Designing a nanobody against a helicase helix-turn-helix domain

A helical surface that mixes glutamates and lysines with aliphatic and aromatic side chains poses a chemical problem: a binder must cover the nonpolar patches without stranding the neighbouring charges away from water. Here that surface belonged to a helicase helix-turn-helix domain-containing protein from Clostridiaceae, possibly one domain of a larger chain. Structures and effects on binding all came from computer prediction, and none was measured.

Target sequence: MAGEKRKKVIIDNETRKVDEIAIDMLKNNIKIDEVSKEIEVSISTILGYVTDYIKEFGENGFNINLNDFYNEEEEETILKAINKVGYEKISLIKKELPDYIKYEAIRAVILKEFFKA

Starting nanobody: QVQLVETGGGLVQAGGSLRLSCATSGFTSRLYNSGWYRQAPGKERELVASIILNSLTEYADSVKGRFTISRDNAKNTISLEMNSLKPDDTAVYYCNIRDLSGGGEDNWGQGTQVTVSS

Folding the sequences together gives this model.
Amino acid sequence: MAGEKRKKVIIDNETRKVDEIAIDMLKNNIKIDEVSKEIEVSISTILGYVTDYIKEFGENGFNINLNDFYNEEEEETILKAINKVGYEKISLIKKELPDYIKYEAIRAVILKEFFKA
Amino acid sequence: QVQLVETGGGLVQAGGSLRLSCATSGFTSRLYNSGWYRQAPGKERELVASIILNSLTEYADSVKGRFTISRDNAKNTISLEMNSLKPDDTAVYYCNIRDLSGGGEDNWGQGTQVTVSS
Repeated sequence: MAGEKRKKVIIDNETRKVDEIAIDMLKNNIKIDEVSKEIEVSISTILGYVTDYIKEFGENGFNINLNDFYNEEEEETILKAINKVGYEKISLIKKELPDYIKYEAIRAVILKEFFKA
Repeated sequence: QVQLVETGGGLVQAGGSLRLSCATSGFTSRLYNSGWYRQAPGKERELVASIILNSLTEYADSVKGRFTISRDNAKNTISLEMNSLKPDDTAVYYCNIRDLSGGGEDNWGQGTQVTVSS
């Protein structure tokens, strides 16, 4: 996440970063799948934007149903992977998991842990 | 400066119960593991119970069904309820917080002695 180059979008002849647009839309209660369609960014990437926002600013207020992205068995498996390799490098976590567990599930579990903090 | 202070140790007869408490301060990480470890004389420190982040608890096989770990974030307290104590549970018990960001830094308390007489 931290090393990823962010896309820019032109609005009224001004450039805005895609992550800032996504955060604004979510804070205006636009559902994450609609945000994904509108700005043409995957749900997994948007979950990453939200996590980065919370890490930097320490606030929540996002209405995202994170339970939609994983079941209880997947959550436990993901938490055990995080216990082994930490939570900061998503690709390391993915390598510890069965192929069927998608990046959006991993990101949703991490984000839920931040919400509980 | 991170500080962890264990209390609640002591001498108890086999079959008895103790509750250990760990007061935490100076810790600012958002996502971390909490745990209790123990070390008997001449042995390596071993995991007793842990809470992974805010969700998953794990126990050593030797204590399953007898010990319960809990954490109260509002009170900055990690607790270990120990029931049906056995002489083999005799050890110094250490509270631990492991930061899962960065390098996985462990923070340890000074330990509290638990002695279980037969």

Residues are numbered sequentially along each chain, without an antibody numbering scheme. All mutations were in the nanobody, and each trial was made from, and compared with, the current lead, initially the starting design.

In that design, Arg30, Leu31 and Asn33 of CDR1 reached the target's Phe114, Tyr87, Glu113 and Asn83. CDR2 residues 52 to 56 lay against target helices, while Leu100 and Ser101 of CDR3 met the target loop carrying Tyr87 and Glu88.

Trial 1. Arg30→Glu/Ser55→Glu sharply reduced predicted binding. Arg30 had rested on the target's Phe114, and Ser55 had hydrogen-bonded to the target's Glu113 and Lys116. The variant could not be placed reliably, so its contacts were unknown. A carboxylate beside Glu113 may have been repelled, although the charge reversal in CDR1 could also have contributed.

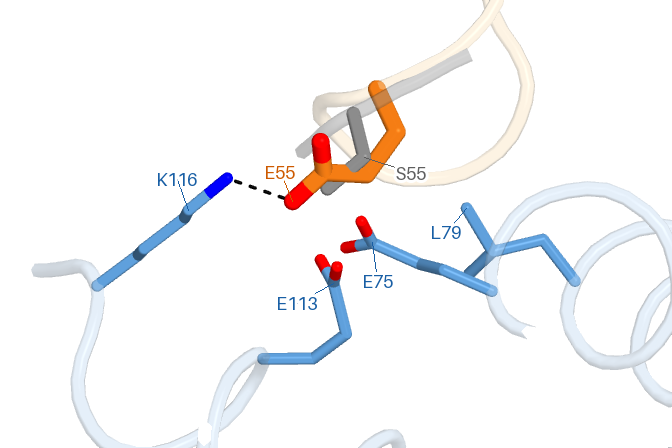
Ser55→Glu is shown near target Glu113 and Lys116, with the old side chain gray, the new one orange and the target's residues blue. Only one of the repeated predictions is pictured each time, with dashes for its possible hydrogen bonds; a bond that most other predictions lack is treated as absent in the text.

Trial 2. Asn54→Leu/Leu100→Tyr gave a large predicted loss. Asn54 had hydrogen-bonded to the target's Glu113 through both its backbone and its side chain, and Leu100 had leaned on the target's Tyr87. No dependable binding mode emerged. Leucine lacks asparagine's amide and tyrosine needs more room than leucine, so either mutation could have been responsible.

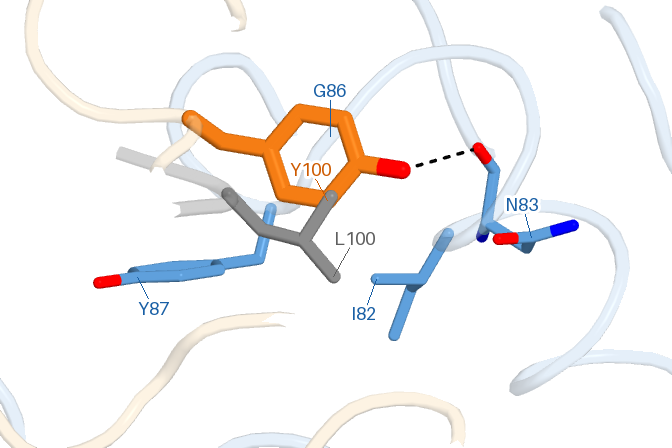
Leu100→Tyr is shown with target Ile82, Asn83, Gly86 and Tyr87.

Trial 3. With Asn54→Ala/Leu56→Ser, predicted affinity was much lower. Ala54 kept the backbone hydrogen bond to the target's Glu113 and the contact with Lys116, but the side-chain bond was gone. Leu56 had covered the target's Glu76, Leu79 and Lys80, whereas serine only grazed Leu79. The binder's Ile52 also lost contact with the target's Asn83. Together, the smaller side chains probably left CDR2 poorly seated.

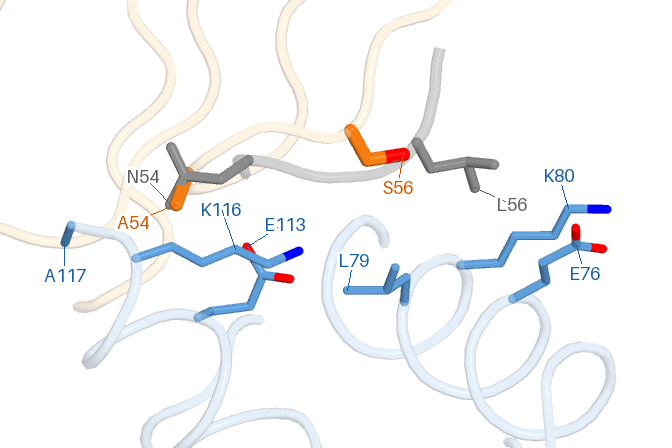
Asn54→Ala/Leu56→Ser is shown with target Glu76, Leu79, Lys80, Glu113 and Lys116.

Trial 4. Leu56→Ser/Ser101→Phe was predicted to diminish binding greatly. The leucine covering the target's Leu79 was again removed, and a large ring replaced the serine beside the target's Tyr87 and Glu88. The variant's position remained uncertain. Lost nonpolar contact in CDR2 and crowding in CDR3 were both plausible causes.

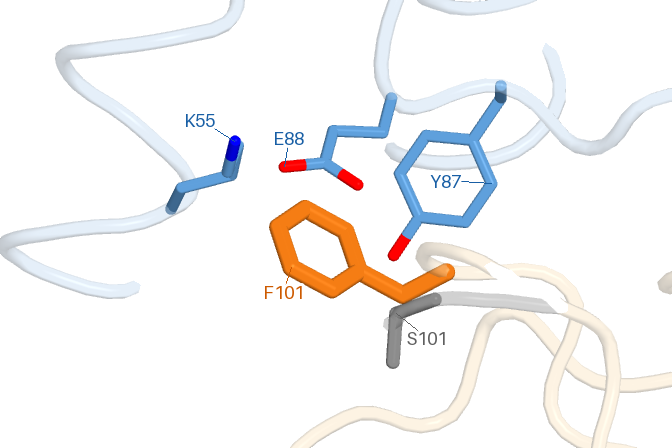
Ser101→Phe is shown with target Lys55, Tyr87 and Glu88.

Trial 5. Leu31→Val/Ser55→Gln was expected to reduce affinity substantially. Leu31 had nestled among the target's Tyr87, Glu113 and Phe114, which the shorter valine might not reach. Glutamine can form hydrogen bonds, but its length may not have suited Ser55's place next to the target's Glu113 and Lys116. No trustworthy complex was available to check either idea.

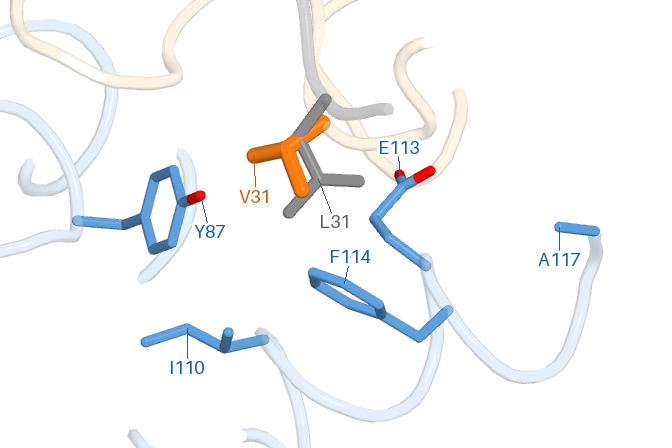
Leu31→Val is shown with target Tyr87, Ile110, Glu113 and Phe114.

Trial 6. Arg30→Trp/Asn54→Tyr improved predicted binding. Where Arg30 had touched the target's Phe114, tryptophan spread across target Ile54, Lys55, Gly58, Phe114 and Ala117. The binder's Tyr54 gave up the side-chain hydrogen bond to the target's Glu113 but kept the backbone one, and lay against Glu113, Lys116 and Ala117. Broad rings probably helped by covering more nonpolar surface, though their separate contributions were unknown. This variant became the current lead.

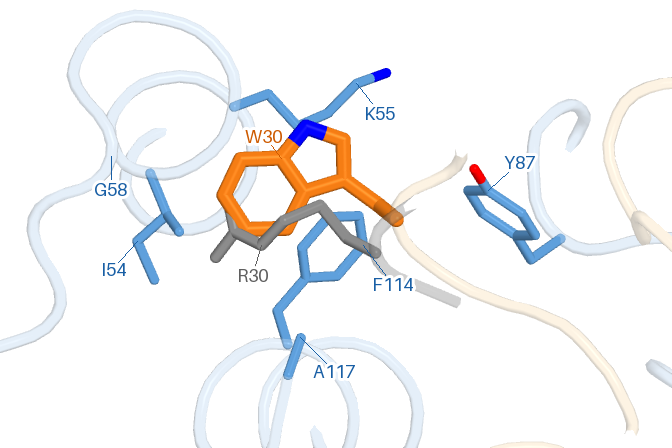
Arg30→Trp is shown with target Ile54, Lys55, Gly58, Phe114 and Ala117.

Trial 7. Trp30→Arg/Tyr54→Leu/Ser101→Gly brought a steep predicted loss. Arg30 hydrogen-bonded to the backbone of target Ile54, Phe114 and Ala117, but covered less surface than tryptophan. Leu54 kept the backbone bond to the target's Glu113 without packing against it. Ser101 had rested on the target's Glu88, while glycine only brushed that loop. New hydrogen bonds, including one between the backbones of Leu100 and the target's Tyr87, apparently did not compensate for the lost packing.

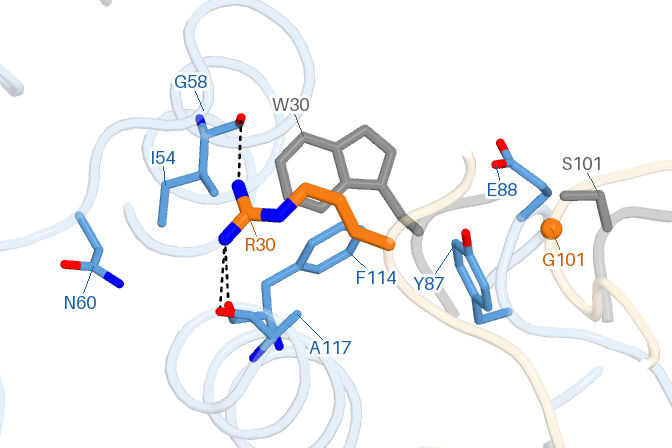
Trp30→Arg/Ser101→Gly is shown with target Ile54, Tyr87, Glu88, Phe114 and Ala117.

Trial 8. For Leu56→Thr/Ser101→Asp, predicted binding was greatly reduced. Like serine before it, Thr56 made only a glancing contact with the target's Leu79 and no longer covered Glu76 or Lys80. Asp101 exchanged serine's contact with the target's Glu88 for packing and a hydrogen bond with Tyr87. That bond may have been outweighed by the exposed helix surface, or by placing an acid near Glu88.

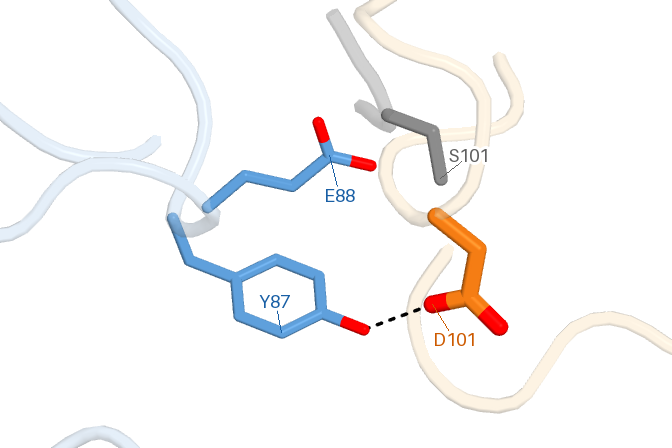
Ser101→Asp is shown with target Tyr87 and Glu88.

Trial 9. Trp30→Leu/Leu31→Trp left predicted affinity far lower. The swap preserved the composition of CDR1, yet the model found no convincing arrangement for the complex. Leucine may have been too small for the broad patch under Trp30, and tryptophan too large for Leu31's niche among the target's Tyr87, Glu113 and Phe114.

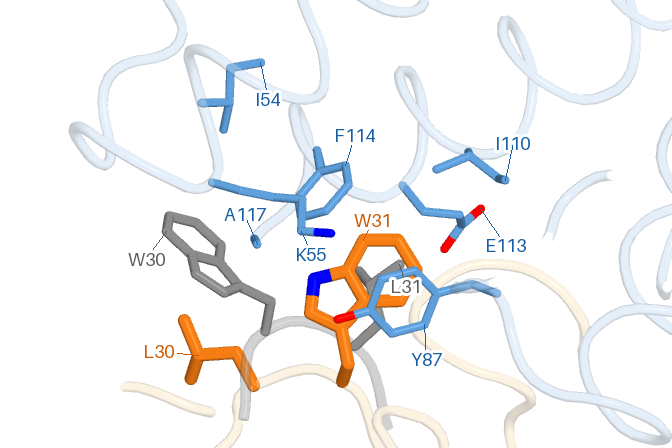
Trp30→Leu/Leu31→Trp is shown with target Ile54, Lys55, Tyr87, Glu113 and Phe114.

Trial 10. Ile52→Tyr/Gly102→Pro was predicted to diminish binding severely. Ile52 had sat against the target's Asn83, while Gly102 in CDR3 had no consistent target contact. The variant's placement was unresolved. Tyrosine may have crowded the helix, and proline, which restricts the backbone, could have reshaped CDR3 without touching the target.

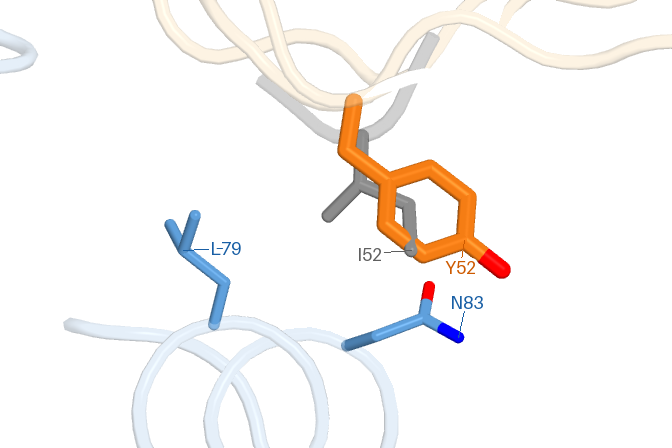
Ile52→Tyr is shown near target Leu79 and Asn83, with the variant laid onto the earlier design's pose.

Trial 11. Trp30→Thr/Asn33→Arg was expected to reduce affinity markedly. Threonine retained only a faint contact with the target's Ala117 in place of tryptophan's broad footprint. Asn33 had hydrogen-bonded to the target's Asn83, which arginine scarcely touched. The backbone bond between Leu100 and the target's Tyr87 reappeared, but it seemed insufficient to offset a weakened CDR1.

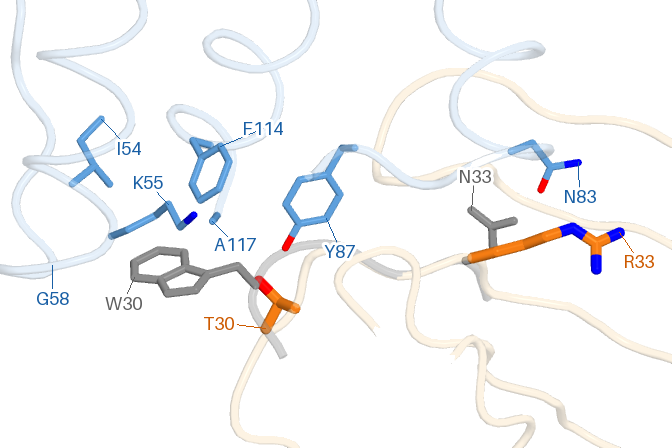
Trp30→Thr/Asn33→Arg is shown with target Ile54, Asn83, Phe114 and Ala117.

Trial 12. Ile52→Lys/Leu53→Tyr/Leu100→Met produced a large predicted loss. The original aliphatic side chains had contacted the target's Asn83, Glu113 and Tyr87, respectively. Their replacements added charge, bulk and flexibility all at once, and without a reliable structure the loss could not be traced to any of them.

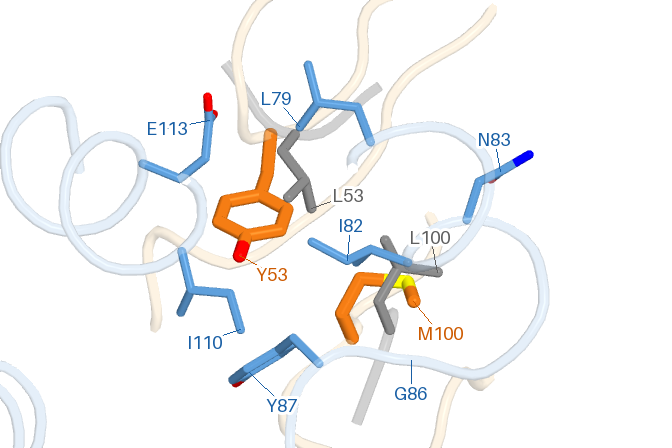
Leu53→Tyr/Leu100→Met is shown near target Ile82, Asn83, Tyr87 and Glu113, with the variant laid onto the earlier design's pose.

Trial 13. Ser55→Tyr/Leu56→Phe strongly reduced predicted binding and left the binding mode in doubt. Aromatic rings replaced both the serine bonded to the target's Glu113 and Lys116 and the leucine on the target's Glu76, Leu79 and Lys80. Tyrosine retains a hydroxyl but holds it much farther from the backbone, so this stretch of CDR2 may no longer have fitted.

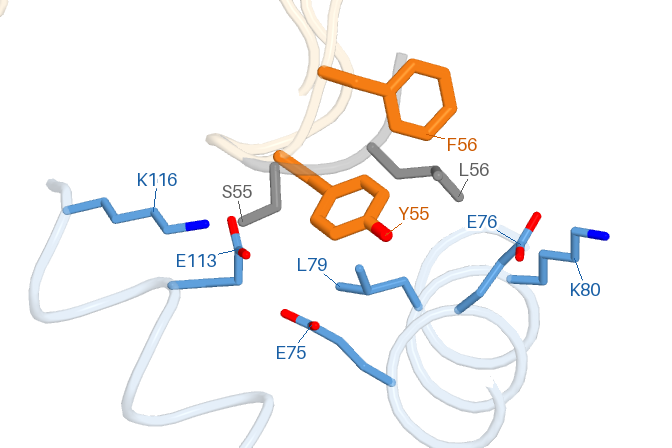
Ser55→Tyr/Leu56→Phe is shown with target Glu76, Leu79, Lys80, Glu113 and Lys116.

Trial 14. With Glu58→Lys/Leu100→Phe, predicted affinity fell far below that of the current lead. The binder's Glu58, in CDR2, had lightly touched the target's Lys80, so the mutation risked bringing like charges together. Phenylalanine added bulk where Leu100 had met the target's Tyr87. Both explanations stayed tentative, since the complex could not be modelled with confidence.

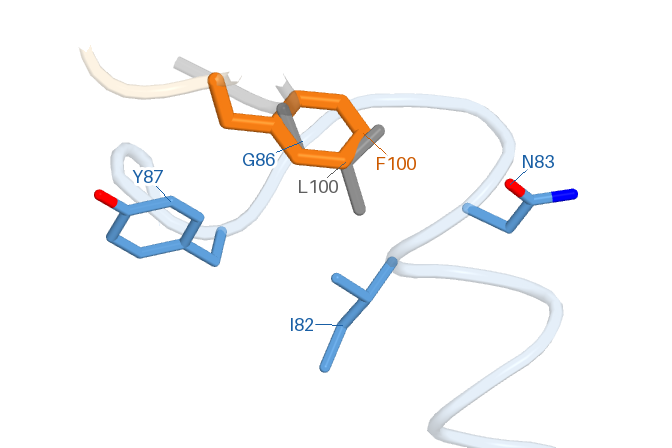
Leu100→Phe is shown near target Ile82, Asn83, Gly86 and Tyr87, with the variant laid onto the earlier design's pose.

Trial 15. Trp30→Arg/Tyr54→Asn/Leu100→Gly was predicted to boost binding, and became the current lead. Arg30 traded tryptophan's broad coverage for contact with the target's Phe114 and a hydrogen bond to the backbone of target Ile54. Asn54 regained its side-chain bond to the backbone of the target's Glu113. Gly100 replaced leucine's packing on the target's Tyr87 with a backbone-to-backbone hydrogen bond. Elsewhere, Ile52 reached the target's Leu79 and Lys80, and the binder's Glu58 formed a salt bridge with Lys80.

Because positions 30 and 54 had reverted, only Leu100→Gly separated this design from the start, which isolated its effect in that background. The bond to Tyr87 was probably not the whole explanation, as it had also appeared in trials 7 and 11. Removing the side chain may have let the whole nanobody settle more closely.

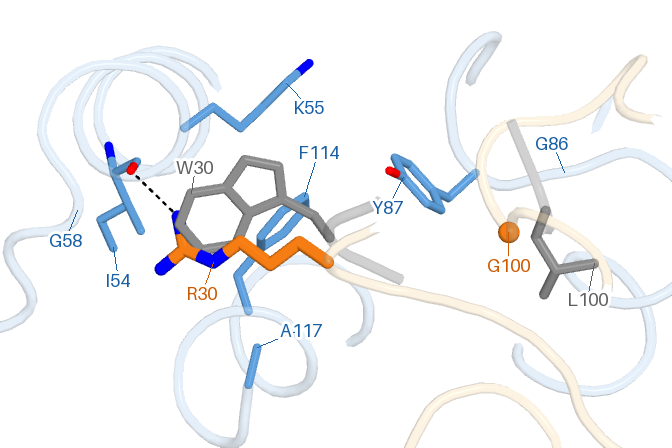
Trp30→Arg/Leu100→Gly is shown with target Ile54, Gly86, Tyr87 and Phe114.

Trial 16. Ser55→Arg/Gly100→Leu/Ser101→Gly greatly reduced predicted binding, and no credible placement was found. In the current lead, Gly100 and Ser101 had bonded backbone to backbone with the target's Tyr87, and Ser101 also with Glu88. The mutations may have disturbed that pairing, while arginine put a long, positive side chain where Ser55 had bonded to the target's Glu113 and Lys116.

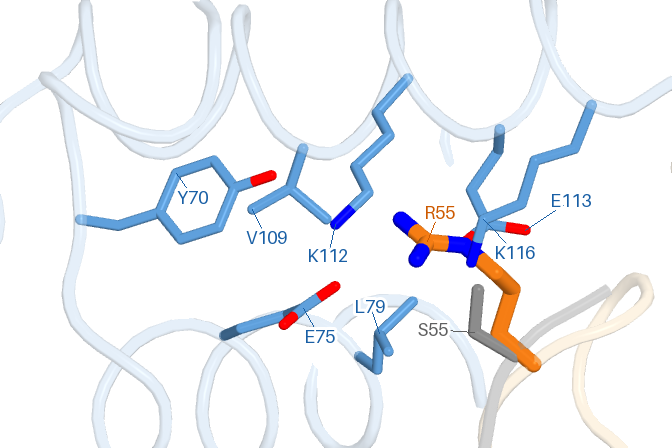
Ser55→Arg is shown near target Glu75, Lys112, Glu113 and Lys116, with the variant laid onto the earlier design's pose.

The best design overall was that of trial 15. It carried only Leu100→Gly, yet its predicted binding was greatly improved over the start, and its interface was modelled with confidence.

Final nanobody: QVQLVETGGGLVQAGGSLRLSCATSGFTSRLYNSGWYRQAPGKERELVASIILNSLTEYADSVKGRFTISRDNAKNTISLEMNSLKPDDTAVYYCNIRDGSGGGEDNWGQGTQVTVSS

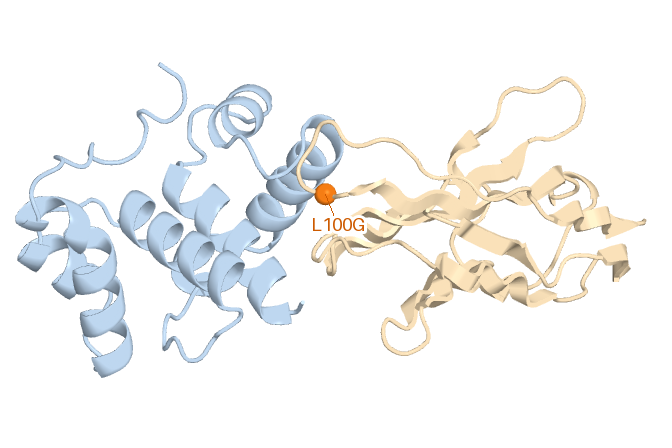
The whole final complex is shown with the target pale blue, the binder pale orange and the position that differs from the start as orange spheres.

For this target, the predictions favored close backbone pairing with the loop at Tyr87 and Glu88, through glycine at binder position 100 and serine at 101. They favored aliphatic side chains along the helices: Leu31 against target Tyr87, Glu113 and Phe114, Ile52 and Leu56 over target Leu79 and Lys80, and Leu53 against target Ile82 and Glu113. The favored polar partners were Asn33 for target Asn83, Asn54 for target Glu113, Ser55 for target Glu113 and Lys116, and Glu58 for target Lys80. Near the target's Phe114, binder position 30 accepted arginine, or tryptophan when paired with Tyr54.

The predictions argued against enlarging Ser55, shrinking Leu56 to a polar residue, or placing bulky side chains at position 100. Those cautions remained inferences, since each such mutation was tested only in combination with others.